Tuning a nanobody against a putative bacterial endonuclease

The target, a putative endonuclease from bacteria: MDKTYYVYLLTNWDNRVMYVGVTNNLERRIYEHKNKLVDGFTKKYNVEKLVYFETASDVLAAIEREKQIKKWRREKKNQLVAGTNPEWKDLSLEWE

The starting binder, a nanobody of 123 residues: EVQLVESGGGLVKPGGSLRLSCAASGFTLGKYYMAWFRQAPGKEREFVSAILTEVEIFYADSVKGRFTISRDNAKNSLYLQMNSLRAEDTAVYYCARLKDYPDEDSGTRLAYWGQGTLVTVSS

A model of the two together, with the target as the first chain:
Amino acid sequence: MDKTYYVYLLTNWDNRVMYVGVTNNLERRIYEHKNKLVDGFTKKYNVEKLVYFETASDVLAAIEREKQIKKWRREKKNQLVAGTNPEWKDLSLEWE
Amino acid sequence: EVQLVESGGGLVKPGGSLRLSCAASGFTLGKYYMAWFRQAPGKEREFVSAILTEVEIFYADSVKGRFTISRDNAKNSLYLQMNSLRAEDTAVYYCARLKDYPDEDSGTRLAYWGQGTLVTVSS
Repeated sequence: MDKTYYVYLLTNWDNRVMYVGVTNNLERRIYEHKNKLVDGFTKKYNVEKLVYFETASDVLAAIEREKQIKKWRREKKNQLVAGTNPEWKDLSLEWE
Repeated sequence: EVQLVESGGGLVKPGGSLRLSCAASGFTLGKYYMAWFRQAPGKEREFVSAILTEVEIFYADSVKGRFTISRDNAKNSLYLQMNSLRAEDTAVYYCARLKDYPDEDSGTRLAYWGQGTLVTVSS
């Protein structure tokens, strides 16, 4: 069975703090972040707004992409988000 | 220098369990993305499991629910607990430290890997 992997970016409410992650179940992972079920950085800084995601069918490709994005300066991460989400909306609100 | 030494392989009956270990030297294992791969005779090496952080853990579908990846920072070691083993799990298992940057030339995504440890599942 083929699986979909996600590389995603979260911010806090005013987009000052950013987190880059990878998961095989984006909806569940975002639910966990929003409900403070994941200890660490995102819980500590209220980083729960989904501003960007992309998919991959290969887990290693997804991991490498996440590492690549993590190394970028913030301005380049901002360009990635703005390219598909210029209003910096919470993309998870479309899931109801 | 960076070294990865796998151990714990052997012959086991279907339904049995094994725990593979990977001792790392020359680097702090907990600071890197780590993975297990396996290669059966005549087949390409395939992904088994990866641990990026304590909450970013991935498994191949074929092993999910049966295998558990973990690490012990005090021992600088990576583990693979393998339960409910099947004949199709027979392979050489490799511990790997994943590359920090993809290398266009090689097409491989491994930075360092060990010699492997053989797991044979047979009645």

The target site includes a helical stretch with hydrophobic V59, L60 and I63, followed by charged E64, E66, K67, K70 and K71. Alongside lie strand residues Y5, Y19, V22 and T23, loop residue N24, and another helix bearing R28, R29 and E32.

Structures and outcomes here are computed rather than measured, with each substitution's effect inferred from a predicted interface. Numbering runs sequentially along each chain, without an antibody scheme. Each trial modifies the best design so far, called the parent. The first parent has no reliable placement on the target.

Trial 1 assesses L52I and V55S in the binder's CDR2 loop, and binding is predicted to be weaker than the parent's. One substitution reshapes a hydrophobic side chain and the other introduces a small polar one. Neither design is placed reliably, so contacts cannot explain the decline.

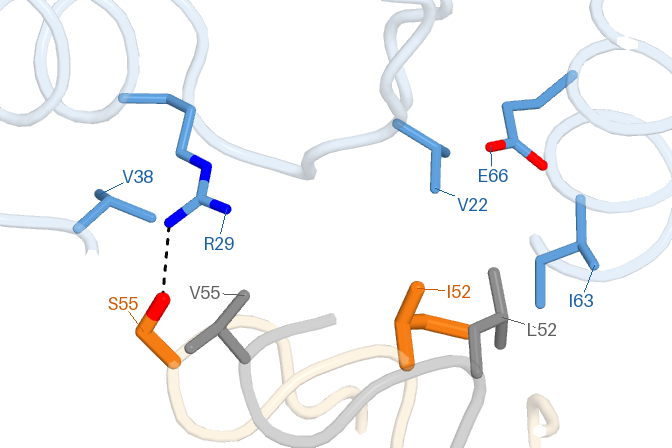
L52I and V55S near target V22, R29 and I63, with old side chains gray, new ones orange and target residues blue. Here and below, any dashes link polar atoms that lie close in one sampled model; the description keeps to bonds found in a majority of the models.

Trial 2 combines F58Q in CDR2 with L98M and K99Q in CDR3, and the predicted hold on the target is looser. The binder gives up an aromatic ring, a branched side chain and a positive charge, with no trustworthy complex to show which matters.

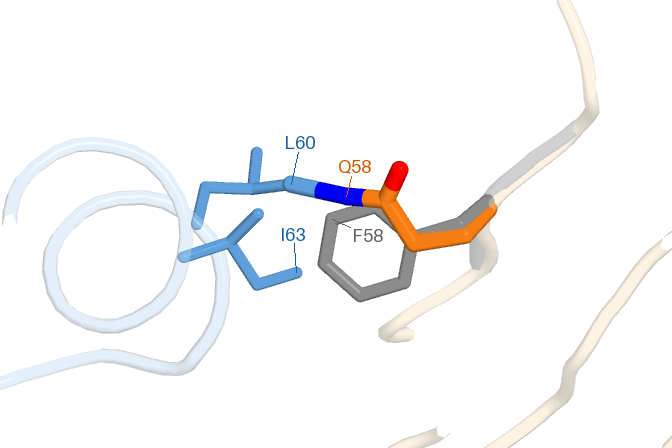
F58Q near target L60 and I63, with the old binder laid onto the new pose.

In trial 3, F58Q alone is expected to associate less readily than the parent. The placement remains uncertain, but isolating this substitution suggests that phenylalanine's ring serves position 58 better than a polar amide. The starting design remains the parent.

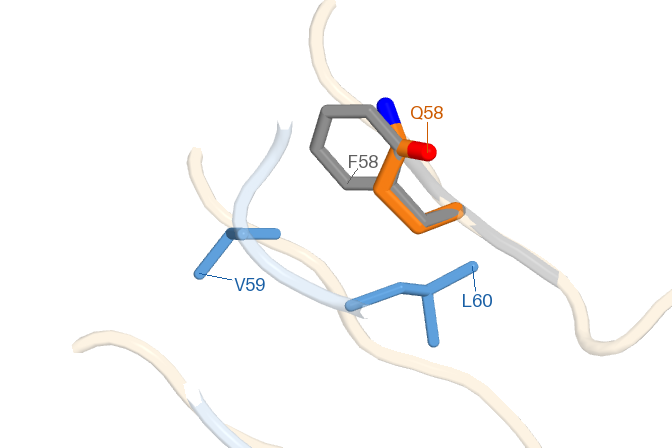
F58Q near target V59 and L60, with the old binder superimposed on the new pose.

Trial 4 assesses L98W in CDR3, and predicted binding is far stronger than the parent's. The binder now takes a defined position, with W98 lying against target L60, I63 and K67. The broad indole plausibly covers the two hydrophobic residues and the lysine's carbon chain more fully than leucine can. L98W is carried forward.

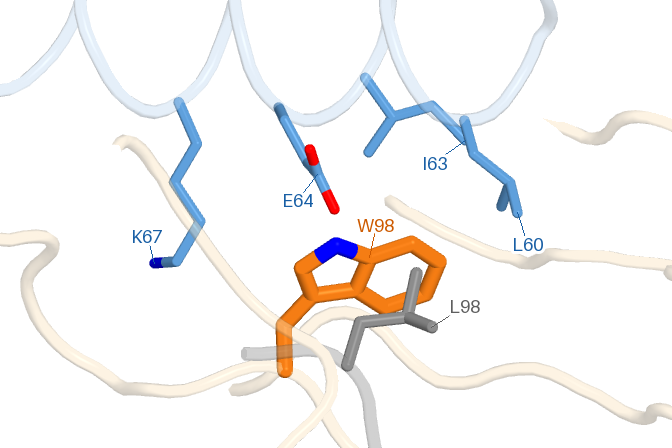
L98W with target L60, I63, E64 and K67.

Trial 5 makes L52F, E56A and K99P, and the modelled hold is far looser. In the parent, binder L52 rests on target I63, binder E56 hydrogen-bonds to target Y19 and the V22 backbone, and binder K99 bonds through its backbone to target K67. The variant has no dependable pose. Phenylalanine may crowd the interface, alanine cannot make side-chain hydrogen bonds, and proline may distort the loop beside W98, but their effects cannot be separated.

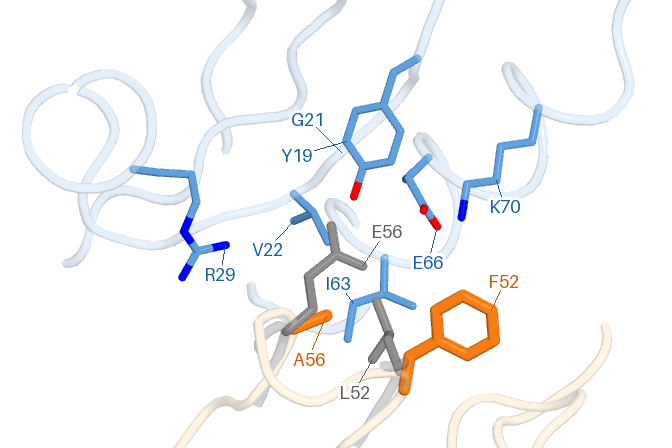
E56A and L52F with target Y19, V22, R29, I63 and E66.

In trial 6, the variant with A50V, E56I and D100Q is predicted to associate less readily than the parent. Beforehand, binder A50 grazes target I63 and the backbone of binder D100 bonds to target K67. Afterwards the placement is uncertain. Isoleucine cannot reproduce E56's hydrogen bonds, although either accompanying substitution could also contribute.

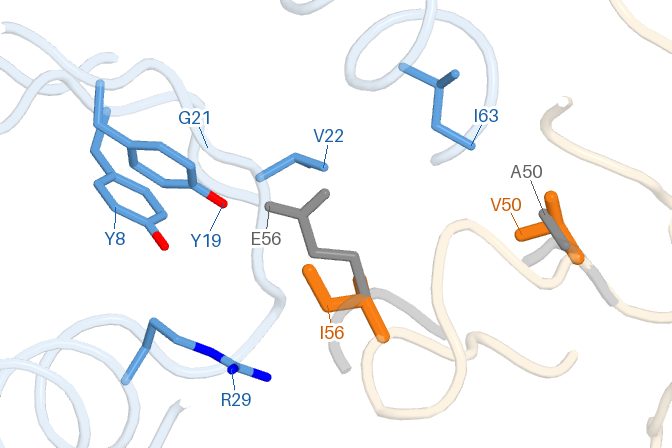
E56I and A50V with target Y19, V22, R29 and I63.

Trial 7 assesses E54D and Y101D, and computed binding is stronger than the parent's. Binder E54 has no lasting contact, whereas the shorter D54 rests against and hydrogen-bonds to target Y19, adding a salt bridge and backbone hydrogen bond to target R29. Binder E56 gains contacts with target T23 and a salt bridge to R28. In CDR3, D101 only brushes target K71, against which the tyrosine packs in the parent, and binder V55 and D100 each lose a backbone hydrogen bond. A better match between acidic CDR2 and the arginines may explain the gain, though neither substitution is isolated. Both are kept.

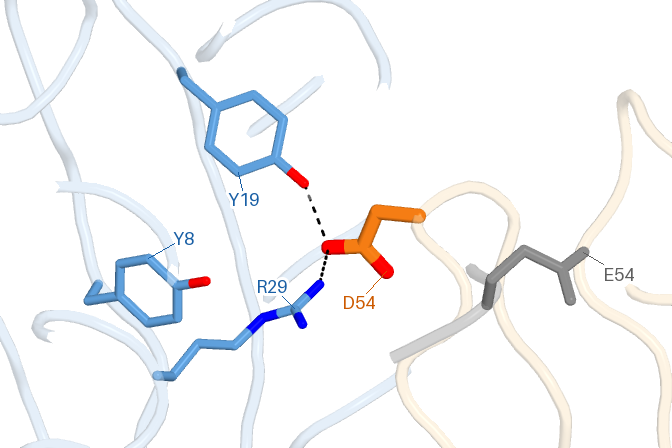
E54D with target Y8, Y19 and R29, the old binder overlaid on the new pose.

Trial 8 makes E56W, and the predicted hold is far looser. The parent's glutamate hydrogen-bonds to target T23 and pairs with both R28 and R29. Tryptophan lies against target V22 and R29 but offers no charge. Binder D54 also loses its bonds to target R29, and binder F58 leaves target N24, suggesting that the bulky ring disturbs its neighbours.

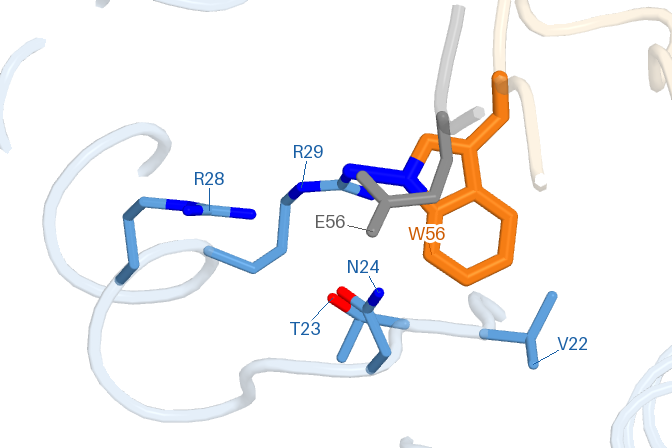
E56W with target V22, T23, N24, R28 and R29.

In trial 9, the D54Y variant is expected to associate about as readily as the parent. Tyrosine keeps the packing against target Y19 but loses aspartate's polar bonds, and binder E56 loses its salt bridge to target R28. In possible compensation, binder V55 and E56 gain packing on target V38 and V22 respectively, and E56 is no longer close to the like-charged target E32. The parent keeps D54.

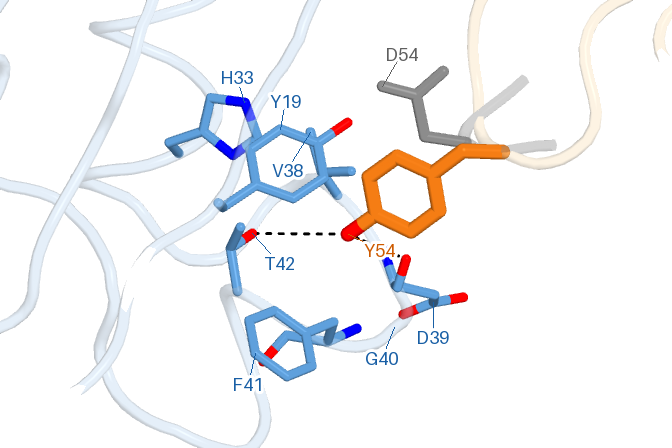
D54Y with target Y19, H33, V38 and F41.

Trial 10 assesses Y33T, L52G and F58H, and predicted binding is far weaker than the parent's. Binder Y33, in CDR1, lies across target I63, E66 and K67 and hydrogen-bonds to E66 and K70. Binder F58 spans target Y5, V22, T23, N24, V59 and I63. With L52, all three replaced side chains meet target I63, so shrinking them together probably strips hydrophobic cover from it. The variant cannot be placed with confidence.

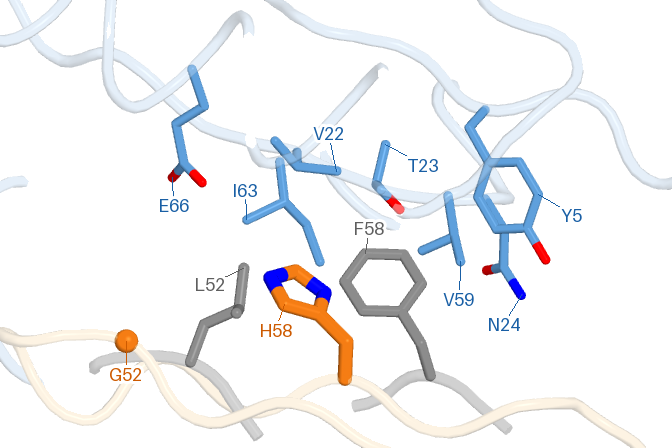
F58H and L52G with target Y5, V22, T23, N24, V59 and I63.

Trial 11 makes Y33V, E56L and D105T, and the modelled hold is far looser. Valine lacks Y33's ring and hydroxyl, and leucine lacks E56's charge. Threonine cannot replace the salt bridge from binder D105 to target K76. No clear pose remains, and any of these losses could matter.

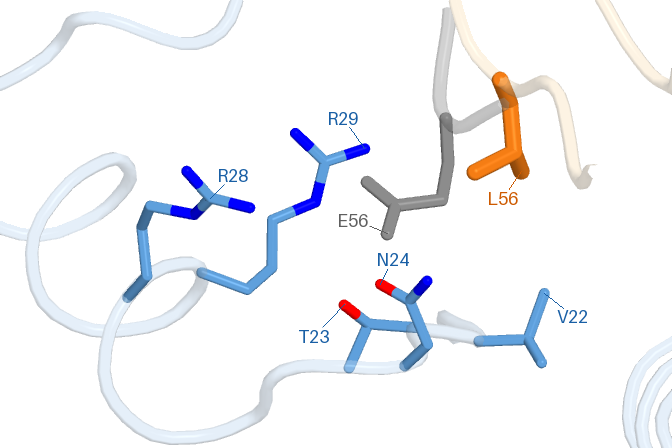
E56L with target V22, T23, N24, R28 and R29.

In trial 12, the variant with V55G, G107S and T108N is predicted to associate more readily than the parent. Binder G55 grazes target R29 where valine makes no steady contact, position 107 remains free of the target, and N108 gives up threonine's packing on target K67. These contacts do not explain the gain. Glycine might ease the turn between binder D54 and E56, but that is conjecture. All three are carried forward.

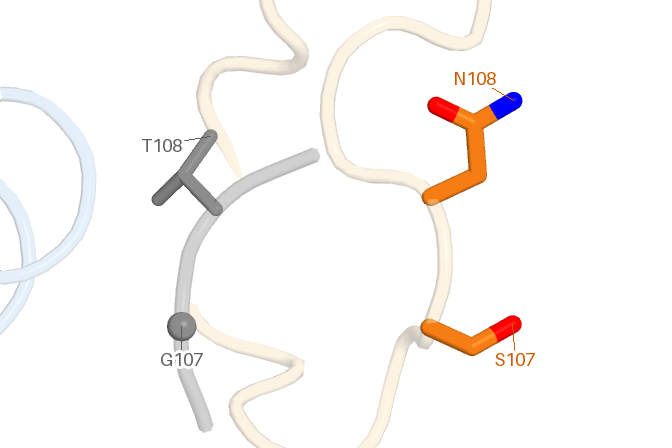
T108N and G107S, with the old binder laid onto the new pose and no target residue near enough to draw.

Trial 13 assesses R109K in CDR3, and predicted binding is on par with the parent's. Arginine packs against target E64 and forms a salt bridge with it, while lysine keeps the charge but makes no persistent contact. That pairing therefore seems dispensable, as salt bridges exposed to water often are. The parent keeps R109.

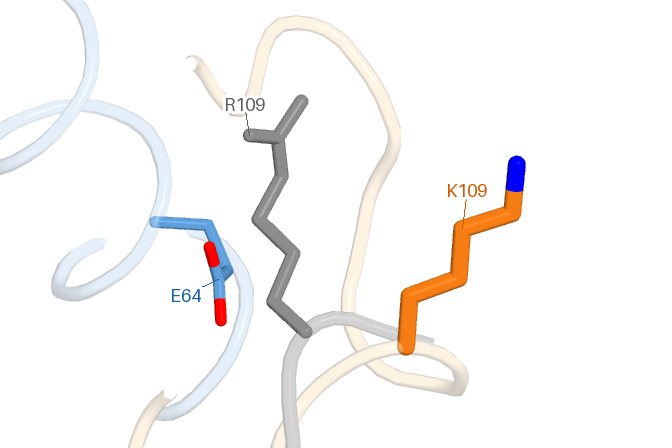
R109K with target E64.

Trial 14 makes E56S and R109T, and the computed hold is far looser. Binder T109 still touches target E64, now with a hydrogen bond. Binder S56 merely brushes target R29, losing the salt bridges and the bond to target T23, and binder D54 and F58 lose contacts too. Given trial 13, E56S is the likelier cause, though R109T removes a charge that lysine preserves.

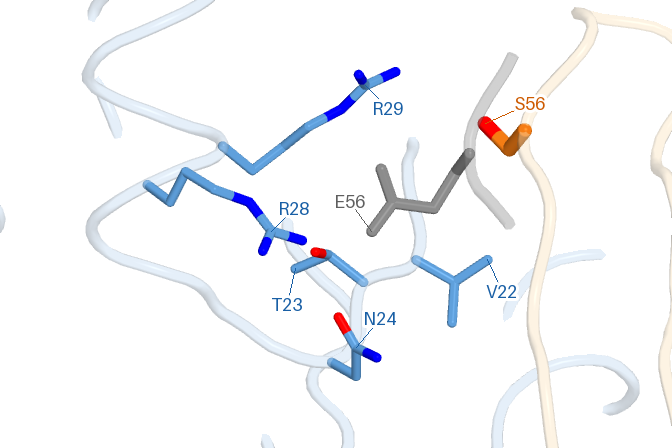
E56S with target V22, T23, N24, R28 and R29.

In trial 15, the F58L variant is expected to associate far less readily than the parent. Leucine still meets target T23, N24 and V59 but no longer reaches Y5, V22 or I63. Binder F47 loses its packing on target L60, and binder W98 loses a hydrogen bond that it makes to target E64 in the parent. New contacts, including a salt bridge from binder D101 to target K71, do not compensate. Hydrophobicity alone appears insufficient here, and the ring's size and flatness probably matter.

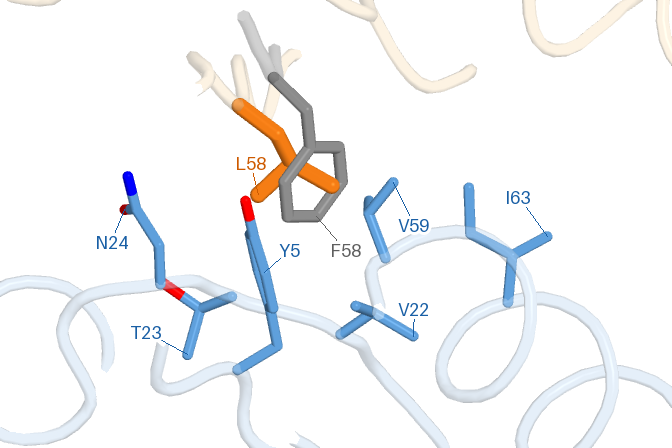
F58L with target Y5, V22, T23, N24, V59 and I63.

Trial 16 assesses E56T, F58R and D101T, and predicted binding is far weaker than the parent's. Binder D101 has only a glancing contact with target K71 to lose. The other substitutions remove the acid facing target R28 and R29 and put a charge where phenylalanine covers target V22, V59 and I63. Both are plausible causes, but the variant's placement is too uncertain to say more.

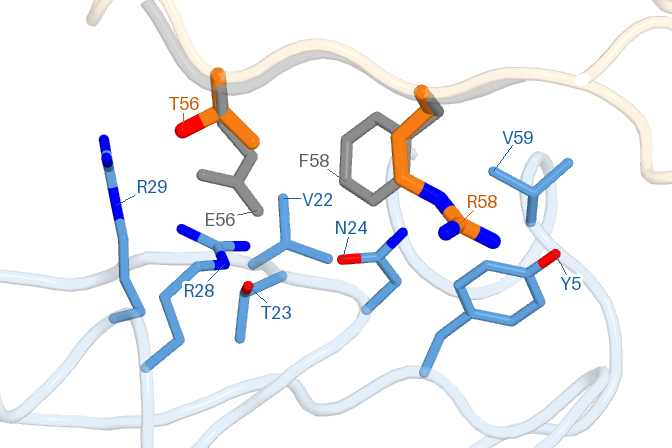
F58R and E56T near target Y5, T23, R28, R29 and V59, with the variant laid onto the earlier design's pose.

The best design overall comes from trial 12 and carries E54D, V55G, L98W, Y101D, G107S and T108N. Its interface is confidently modelled, and its predicted binding is far better than the starting design's.

Its sequence: EVQLVESGGGLVKPGGSLRLSCAASGFTLGKYYMAWFRQAPGKEREFVSAILTDGEIFYADSVKGRFTISRDNAKNSLYLQMNSLRAEDTAVYYCARWKDDPDEDSSNRLAYWGQGTLVTVSS

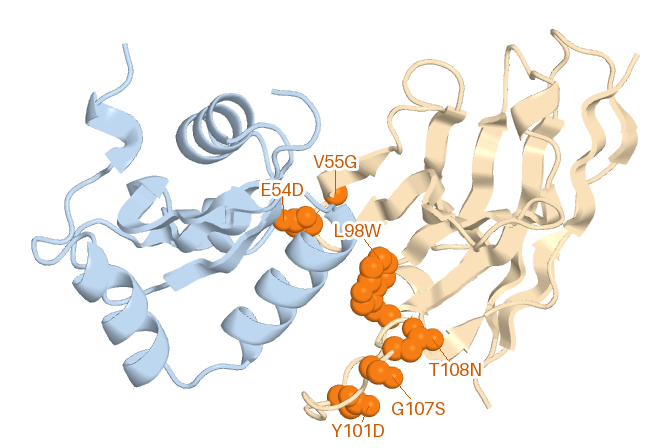
The final complex, with the target pale blue, the binder pale orange and side chains that differ from the start as orange spheres.

Against this target, the predictions favor aromatic cover over the hydrophobic helix face. Tryptophan at binder position 98, the only substitution to give a gain on its own, covers target L60, I63 and K67. Phenylalanine at binder position 58 joins that helix to the strands. Binder Y33 adds packing and hydrogen bonds, though it is never changed alone, and the untested framework residues F37 and F47 meet target L60.

Beside this patch, the predictions favor glutamate at binder position 56, facing target T23, R28 and R29. Binder D54 and R109 add polar contacts but tolerate tyrosine and lysine respectively. The changes to avoid are replacing F58 with a smaller or more polar side chain and removing the negative charge at 56, since every variant that does either is predicted to bind less well.